# Design review: a minibinder for merozoite surface protein 1

The target was a protein listed as merozoite surface protein 1 from Streptococcus, possibly a single domain of it.

Target sequence: MSKASQQAAIRSQISAAQSKKEEYFKKAREVKKIYEELRTIKGEFVKQKNSLESNKNEHDDSWTGNLHSTKFVTPAEDLIENFDASIKAMNENIDKLLNKINEYENKAMEQDGVIGQLGILLNNISGWIEGLVN

Starting binder sequence: MKFIKPFDPDADFLKEINELLKEAEKSNNPKGKELAFKLLIQAEFVGSPEFIKSLNVRIKKILEK

Modelled complex:
Amino acid sequence: MSKASQQAAIRSQISAAQSKKEEYFKKAREVKKIYEELRTIKGEFVKQKNSLESNKNEHDDSWTGNLHSTKFVTPAEDLIENFDASIKAMNENIDKLLNKINEYENKAMEQDGVIGQLGILLNNISGWIEGLVN
Amino acid sequence: MKFIKPFDPDADFLKEINELLKEAEKSNNPKGKELAFKLLIQAEFVGSPEFIKSLNVRIKKILEK
Repeated sequence: MSKASQQAAIRSQISAAQSKKEEYFKKAREVKKIYEELRTIKGEFVKQKNSLESNKNEHDDSWTGNLHSTKFVTPAEDLIENFDASIKAMNENIDKLLNKINEYENKAMEQDGVIGQLGILLNNISGWIEGLVN
Repeated sequence: MKFIKPFDPDADFLKEINELLKEAEKSNNPKGKELAFKLLIQAEFVGSPEFIKSLNVRIKKILEK
């Protein structure tokens, strides 16, 4: 294989590694979209839960007797338990999505090592005499 | 992945809210009516099974790639 053919093959491998790096970053961006959406949804659940807890703990004399304690507090506590369970599940999924983003970003950055080694090889070949490598 | 369970109001939950509405109306209690209505809105918000199921599917799909 000629010096020029060897250099062309290495440049092609560098281009392939660069494309693989970009594909991993694209995958990380896809995961990041649902991660951010889930954080927004969790924020709304926390807001609604806090409003419900405030209403459950209300101390208004016109309302705090049997109507509040027997008719409101029980269904409010049922909803609060569901909010809590959902928020806990969302937190665990957020952590898993973050780990997946990091996994893809790390795989993208691993391509820089491949590119660096190929670049070293390309530079070393540039110093060879044409007749010796053909 | 962690499955997010939709809220599925049972007959007892709905009965309690309906009783709250009836007692608030009977006693002309605007605060009780307001909070009963808010419970229904919050239950709908938390308990939309189609929304929660879609979210679970999307999270599962992403994490399995």

Every structure and binding outcome described here was predicted by computation, not measured.

## Trial 1: Arg58

The starting design, the first template, received leucine in place of Arg58, a third-helix residue that lay against target Ile34 and formed a salt bridge with Glu37. The result was a large predicted loss. The variant could not be placed reliably on the target, but the charge pair, which leucine cannot form, probably mattered.

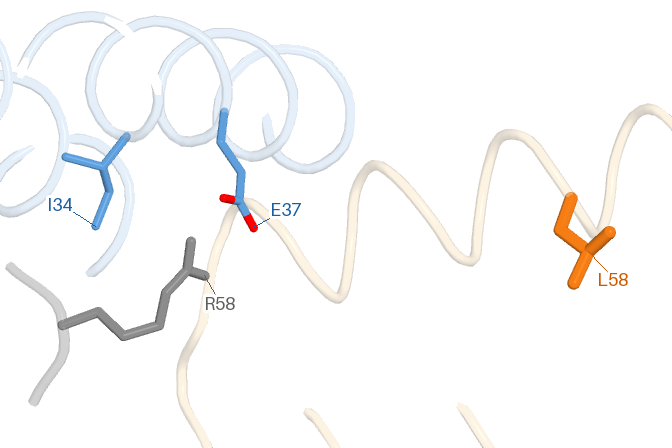
Leucine in place of Arg58, overlaid on the template's pose near target Ile34 and Glu37, with the old side chain gray, the new one orange and target residues blue. Dashes in these pictures mark polar contacts in a single prediction; only those that persist from model to model count as bonds in the text.

## Trial 2: Phe7

Serine went in place of Phe7, a loop residue resting on target Leu79 and Asn82. This variant came out far behind in the prediction. No dependable binding geometry emerged, suggesting that a small polar group could not replace the ring as a hydrophobic anchor.

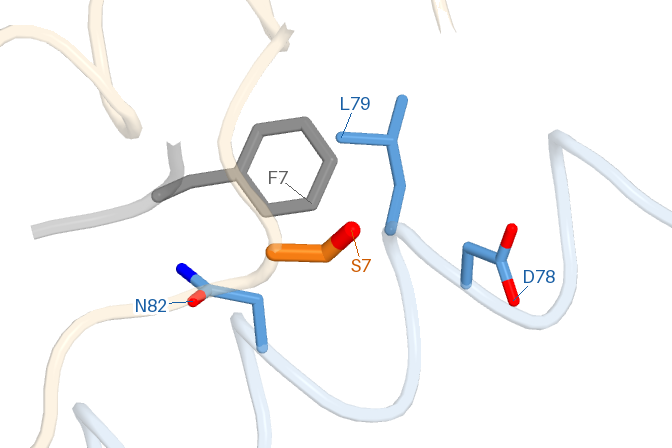
Serine in place of Phe7, overlaid on the template's pose near target Asp78, Leu79 and Asn82.

## Trial 3: Phe13

The first helix received methionine in place of Phe13, which touched target Pro75 and Asp78. A predicted loss followed. Methionine traded Pro75 for target Leu79, and binder Glu19 lost its salt bridge to target Lys71. The ring may have positioned this helix better than a flexible chain did.

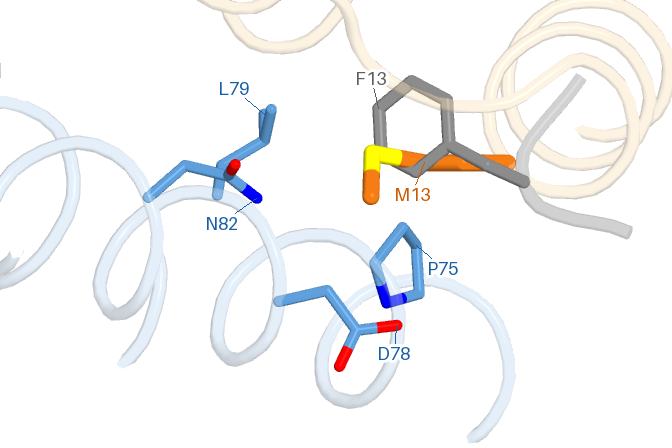
Methionine in place of Phe13, with target Pro75, Asp78 and Leu79.

## Trial 4: Phe7, Leu35 and Ile59

This trial combined lysine in place of Phe7, arginine in place of Leu35 and leucine in place of Ile59. On the target, Phe7 touched Leu79 and Asn82; second-helix Leu35 met Asn55, Trp63 and Phe72; and third-helix Ile59 met Leu38 and Asn93.

The predicted loss was large. Arg35 formed salt bridges with target Glu58 and Asp60 but left Trp63, Lys7 left target Leu79, and Leu59 shifted to target Leu97. The new polar bonds apparently could not repay the lost hydrophobic packing, though no mutation was isolated.

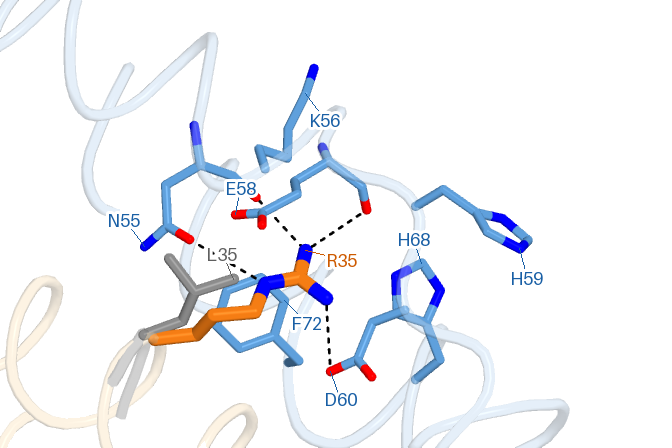
Arginine in place of Leu35, with target Asn55, Glu58, Asp60 and Phe72.

## Trial 5: Arg58, Ile62 and Lys65

The C-terminal region received lysine in place of Arg58, alanine in place of Ile62 and leucine in place of Lys65. Arg58 had paired with target Glu37, Ile62 had touched target Val31 and Ile34, and Lys65 had paired with target Glu30 while its backbone bonded to Lys100.

The combination came out ahead in the prediction and became the template. Lys58 kept the salt bridge, and Ala62 kept both hydrophobic neighbors. Leu65 met target Tyr104 through packing and a backbone hydrogen bond, while the backbone of binder Leu63 bonded to target Lys100. The terminus may have sat better, but the credit belonged to the set.

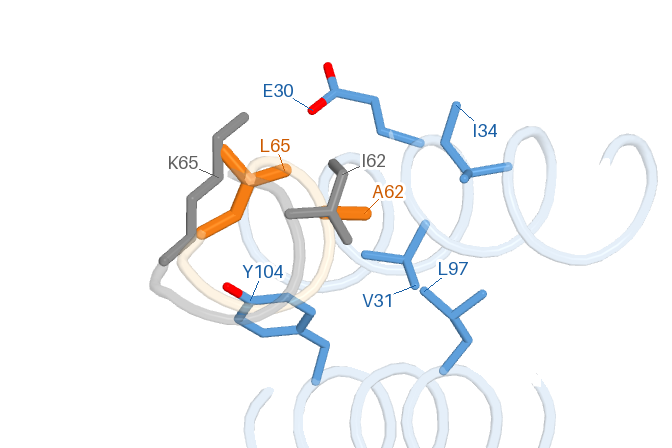
Alanine in place of Ile62 and leucine in place of Lys65, with target Glu30, Val31, Ile34 and Tyr104.

## Trial 6: Val46, Leu55 and Ala62

The mutations were leucine in place of Val46, phenylalanine in place of Leu55 and lysine in place of Ala62. On the target, Val46 touched Phe45, Asn82 and Phe83; Leu55 touched Leu38 and Ile41; and Ala62 touched Val31 and Ile34.

Together they gave a large predicted loss. Leu46 added target Leu79, Phe55 reached target Glu37 and Lys62 paired with target Glu30, but binder Lys38 lost its hydrogen bond to target Ser51. The combined bulk may have disturbed a close fit.

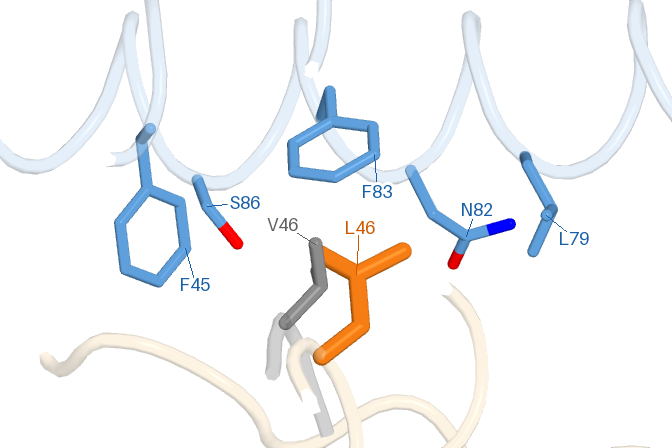
Leucine in place of Val46, with target Phe45, Leu79, Asn82 and Phe83.

## Trial 7: Phe13

Tyrosine was tried in place of Phe13, which in this template rested on target Pro75. It came out behind in the prediction. Tyr13 also reached target Asp78, Leu79 and Asn82, while binder Phe7 lost the latter two and binder Glu19 lost its salt bridge. The longer side chain seemingly competed with Phe7 for space.

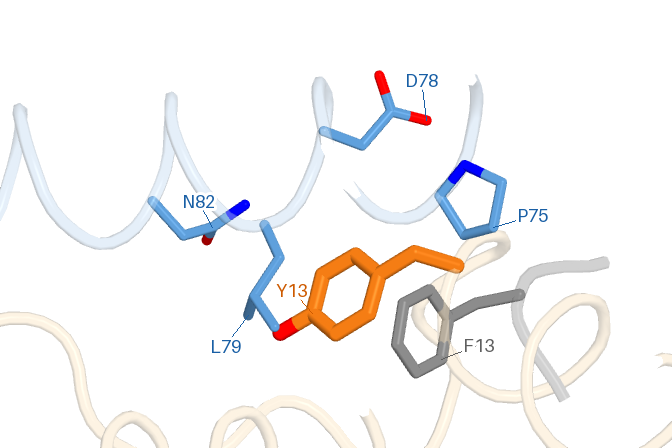
Tyrosine in place of Phe13, with target Pro75, Asp78, Leu79 and Asn82.

## Trial 8: Lys38

The second helix received glutamine in place of Lys38, which hydrogen-bonded to target Ser51. This brought a predicted gain and joined the template. Gln38 bonded to target Ser51 and Asn55 and lay against Leu52. An amide can both donate and accept hydrogen bonds, which probably suited this uncharged polar patch.

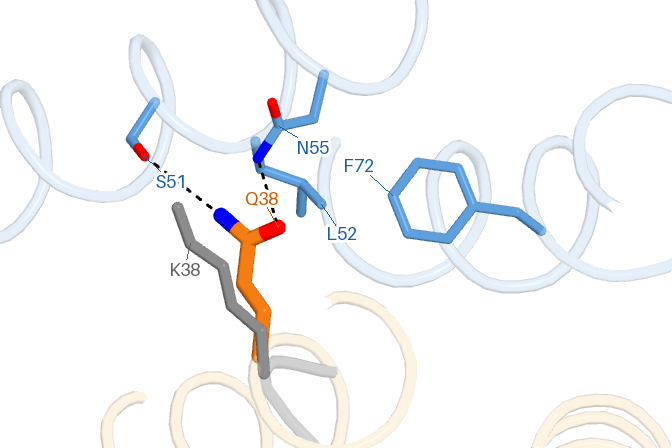
Glutamine in place of Lys38, with target Ser51, Leu52 and Asn55.

## Trial 9: Leu65

Threonine went in place of Leu65, which now touched target Glu30 and Val31 and bonded through its backbone to Tyr104. The prediction was essentially level, so the template kept leucine. Thr65 retained only the backbone bond, suggesting that side-chain packing mattered little at the terminus.

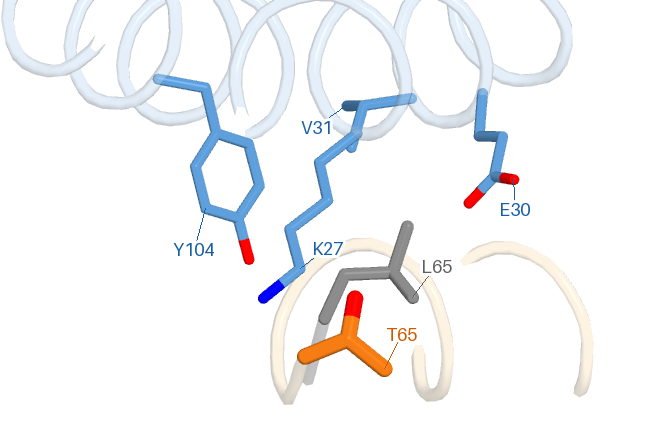
Threonine in place of Leu65, with target Glu30, Val31 and Tyr104.

## Trial 10: Lys2, Gly32 and Leu35

This variant carried valine in place of Lys2, lysine in place of Gly32 and phenylalanine in place of Leu35. On the target, Lys2 touched Ala89 and Glu92, with a backbone bond to Asn93; Gly32 grazed Trp63; and Leu35 met Asn55, Trp63 and Phe72.

It came out behind in the prediction. Val2 preserved the loop's contacts and Lys32 hardly engaged. Phe35 left target Phe72 for Lys56 and His59, and binder Glu19 parted from target Lys71. The ring may have fitted poorly, though it was not tested alone.

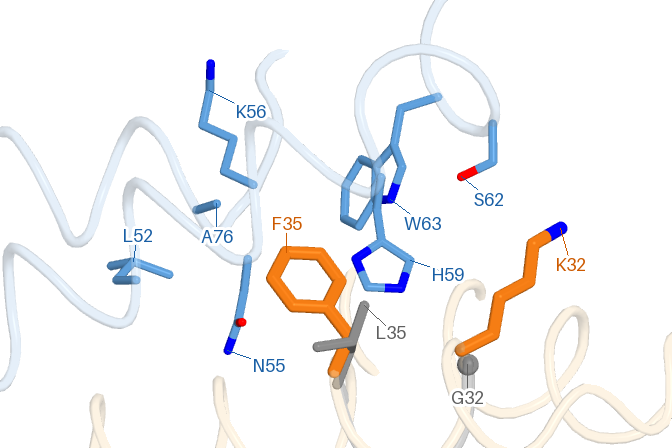
Phenylalanine in place of Leu35 and lysine in place of Gly32, with target Asn55, Lys56, His59, Ser62 and Trp63.

## Trial 11: Lys2, Glu23 and Gly32

Valine in place of Lys2 and lysine in place of Gly32 returned, now with methionine in place of Glu23, a first-helix residue touching target Leu67. A large predicted loss resulted. Met23 found no lasting partner, Val2 kept only its backbone bond, and Lys32 bonded to the backbone of target Ser62. Binder Glu16, Glu19 and Leu20 all lost packing, so the combination probably loosened the first helix.

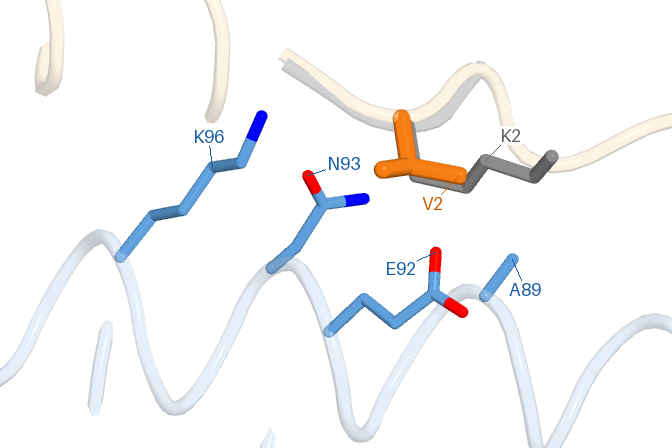
Valine in place of Lys2, with target Ala89, Glu92 and Asn93.

## Trial 12: Ile4

The N-terminal loop received histidine in place of Ile4, which sat against target Ser86 and Met90. The prediction put it far behind. His4 touched target Ala89 and Met90, while binder Lys2 lost Ala89 and Glu92. A flat, polar ring likely unseated the loop from a site suited to an aliphatic chain.

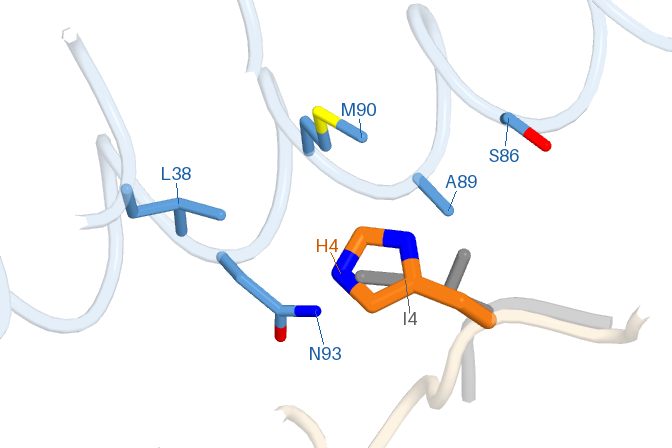
Histidine in place of Ile4, with target Ser86, Ala89 and Met90.

## Trial 13: Phe13, Phe45 and Phe51

The binder received histidine in place of Phe13, tyrosine in place of Phe45 and leucine in place of Phe51. Phe13 had touched target Pro75; binder Phe45, target Glu44, Phe45, Gln48 and Phe83; and Phe51, target Ile41 and Phe45.

The outcome was a predicted loss. His13 only brushed the target, Tyr45 held no consistent contact, and Leu51 kept just Ile41. Hydrophobic packing thinned at every site, so any of them could have contributed.

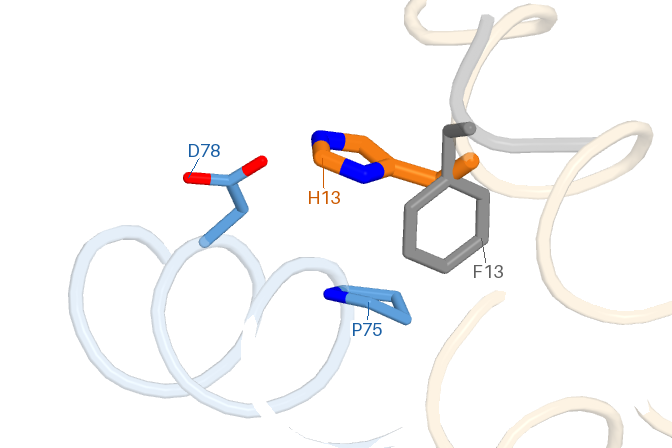
Histidine in place of Phe13, with target Pro75 and Asp78.

## Trial 14: Phe7, Glu16 and Phe51

Serine in place of Phe7 accompanied asparagine in place of Glu16 and tryptophan in place of Phe51. On the target, Phe7 covered Leu79 and Asn82; Glu16 touched Thr74 and Pro75 near the like-charged Asp78; and Phe51 met Ile41 and Phe45.

The variant came out far behind in the prediction. Ser7 hydrogen-bonded to Asn82 but lost Leu79, Asn16 kept only Pro75, and Trp51 only Ile41. Given trial 2, serine alone could explain the result, masking any benefit from reduced charge repulsion.

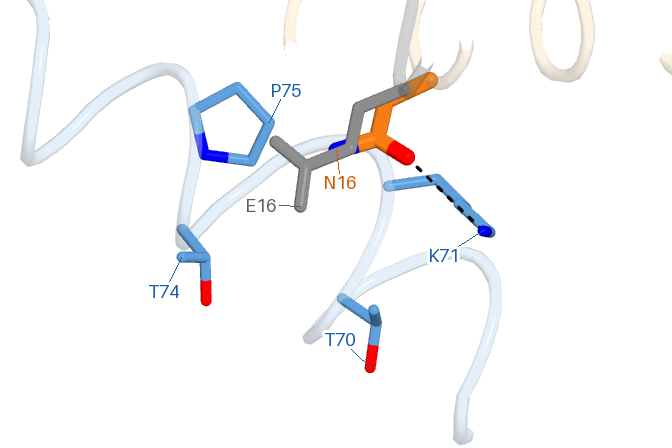
Asparagine in place of Glu16, with target Thr74 and Pro75.

## Trial 15: Leu39

Asparagine went in place of Leu39, a second-helix residue nestled against target Phe72, Pro75 and Ala76. This produced a predicted loss. Asn39 bonded to target Asn55 instead, and binder Glu16 and Glu19 lost contacts. The amide probably left that hydrophobic patch poorly covered.

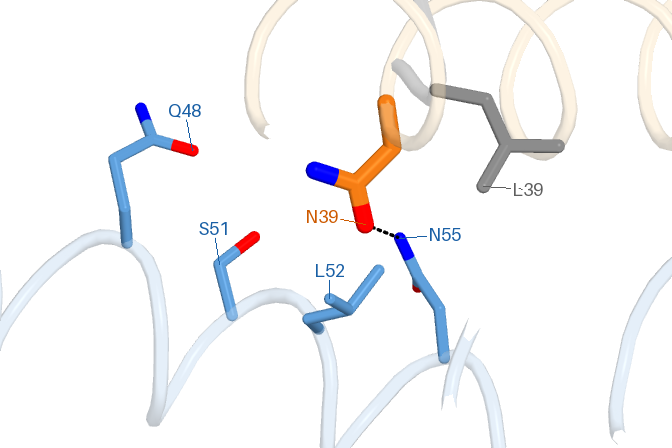
Asparagine in place of Leu39, with the old binder overlaid on the new pose near target Gln48, Ser51, Leu52 and Asn55.

## Trial 16: Lys31

The second helix received aspartate in place of Lys31, which leaned on target Trp63. It came out behind in the prediction. Asp31 still touched Trp63, and although binder Gln38 slipped off target Leu52, the contacts offered no clear explanation. Repulsion from nearby target Glu58 was one possibility.

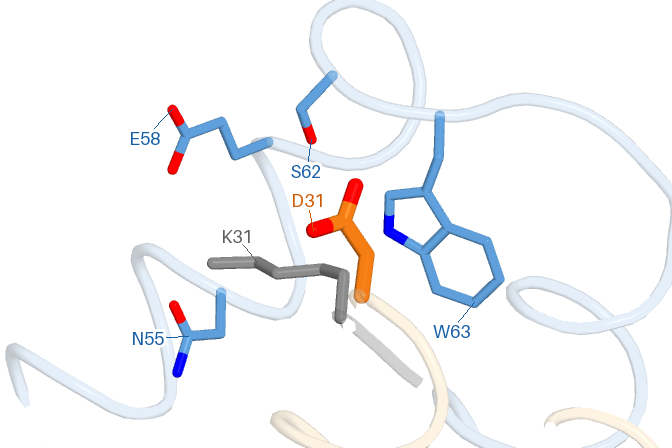
Aspartate in place of Lys31, with target Glu58 and Trp63.

## Trial 17: Phe7

Methionine was tried in place of Phe7, the loop's contact with target Leu79 and Asn82. There was a predicted loss. Met7 kept both partners, though binder Glu19 and Gln38 lost some packing. The loss was milder than with serine, suggesting that a flexible hydrophobic chain partly replaced the ring.

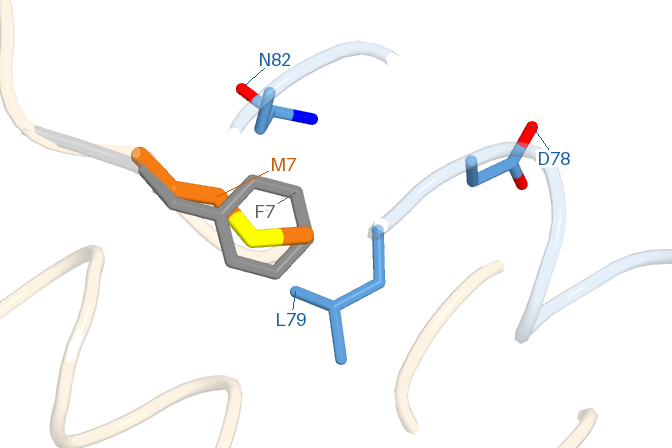
Methionine in place of Phe7, with target Asp78, Leu79 and Asn82.

## The final design and the target's preferences

The best design was the template from trial 8, carrying Gln38, Lys58, Ala62 and Leu65. It came out ahead of the start in the prediction, with a confidently modelled interface.

Final binder sequence: MKFIKPFDPDADFLKEINELLKEAEKSNNPKGKELAFQLLIQAEFVGSPEFIKSLNVKIKKALEL

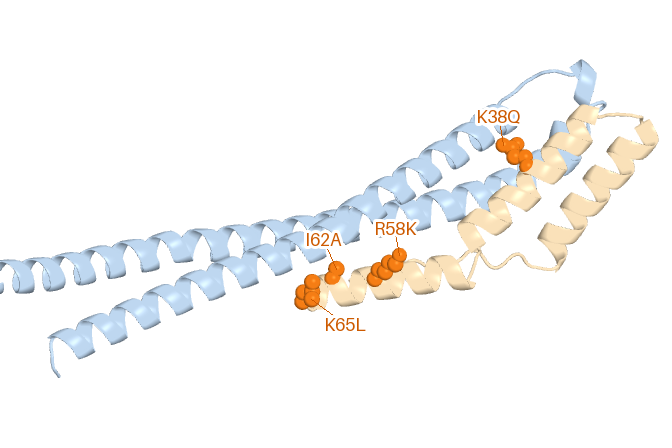
The final complex, with the target pale blue, the binder pale orange and side chains that differ from the start as orange spheres.

The predictions favored hydrophobic anchors along the target's helices. Single mutations supported binder Ile4 against target Met90, Phe7 against target Leu79, Phe13 against target Pro75, and Leu39 against target Phe72, Pro75 and Ala76. Binder Leu35, Phe45, Val46, Phe51, Leu55 and Ile59 extended this surface, but were changed only in combinations.

Among the binder's polar positions, the predictions favored glutamine at 38 for target Ser51 and Asn55, a positive charge at 58 for target Glu37, and lysine over aspartate at 31. The salt bridge from binder Glu19 to target Lys71 vanished in several predicted losses and may mark a well-seated first helix. Position 65 accepted either leucine or threonine.

The predictions disfavored polar replacements at the anchors, even those that made new hydrogen bonds, as well as methionine at 7 or 13, tyrosine at 13, and larger side chains introduced together at 46, 55 and 62.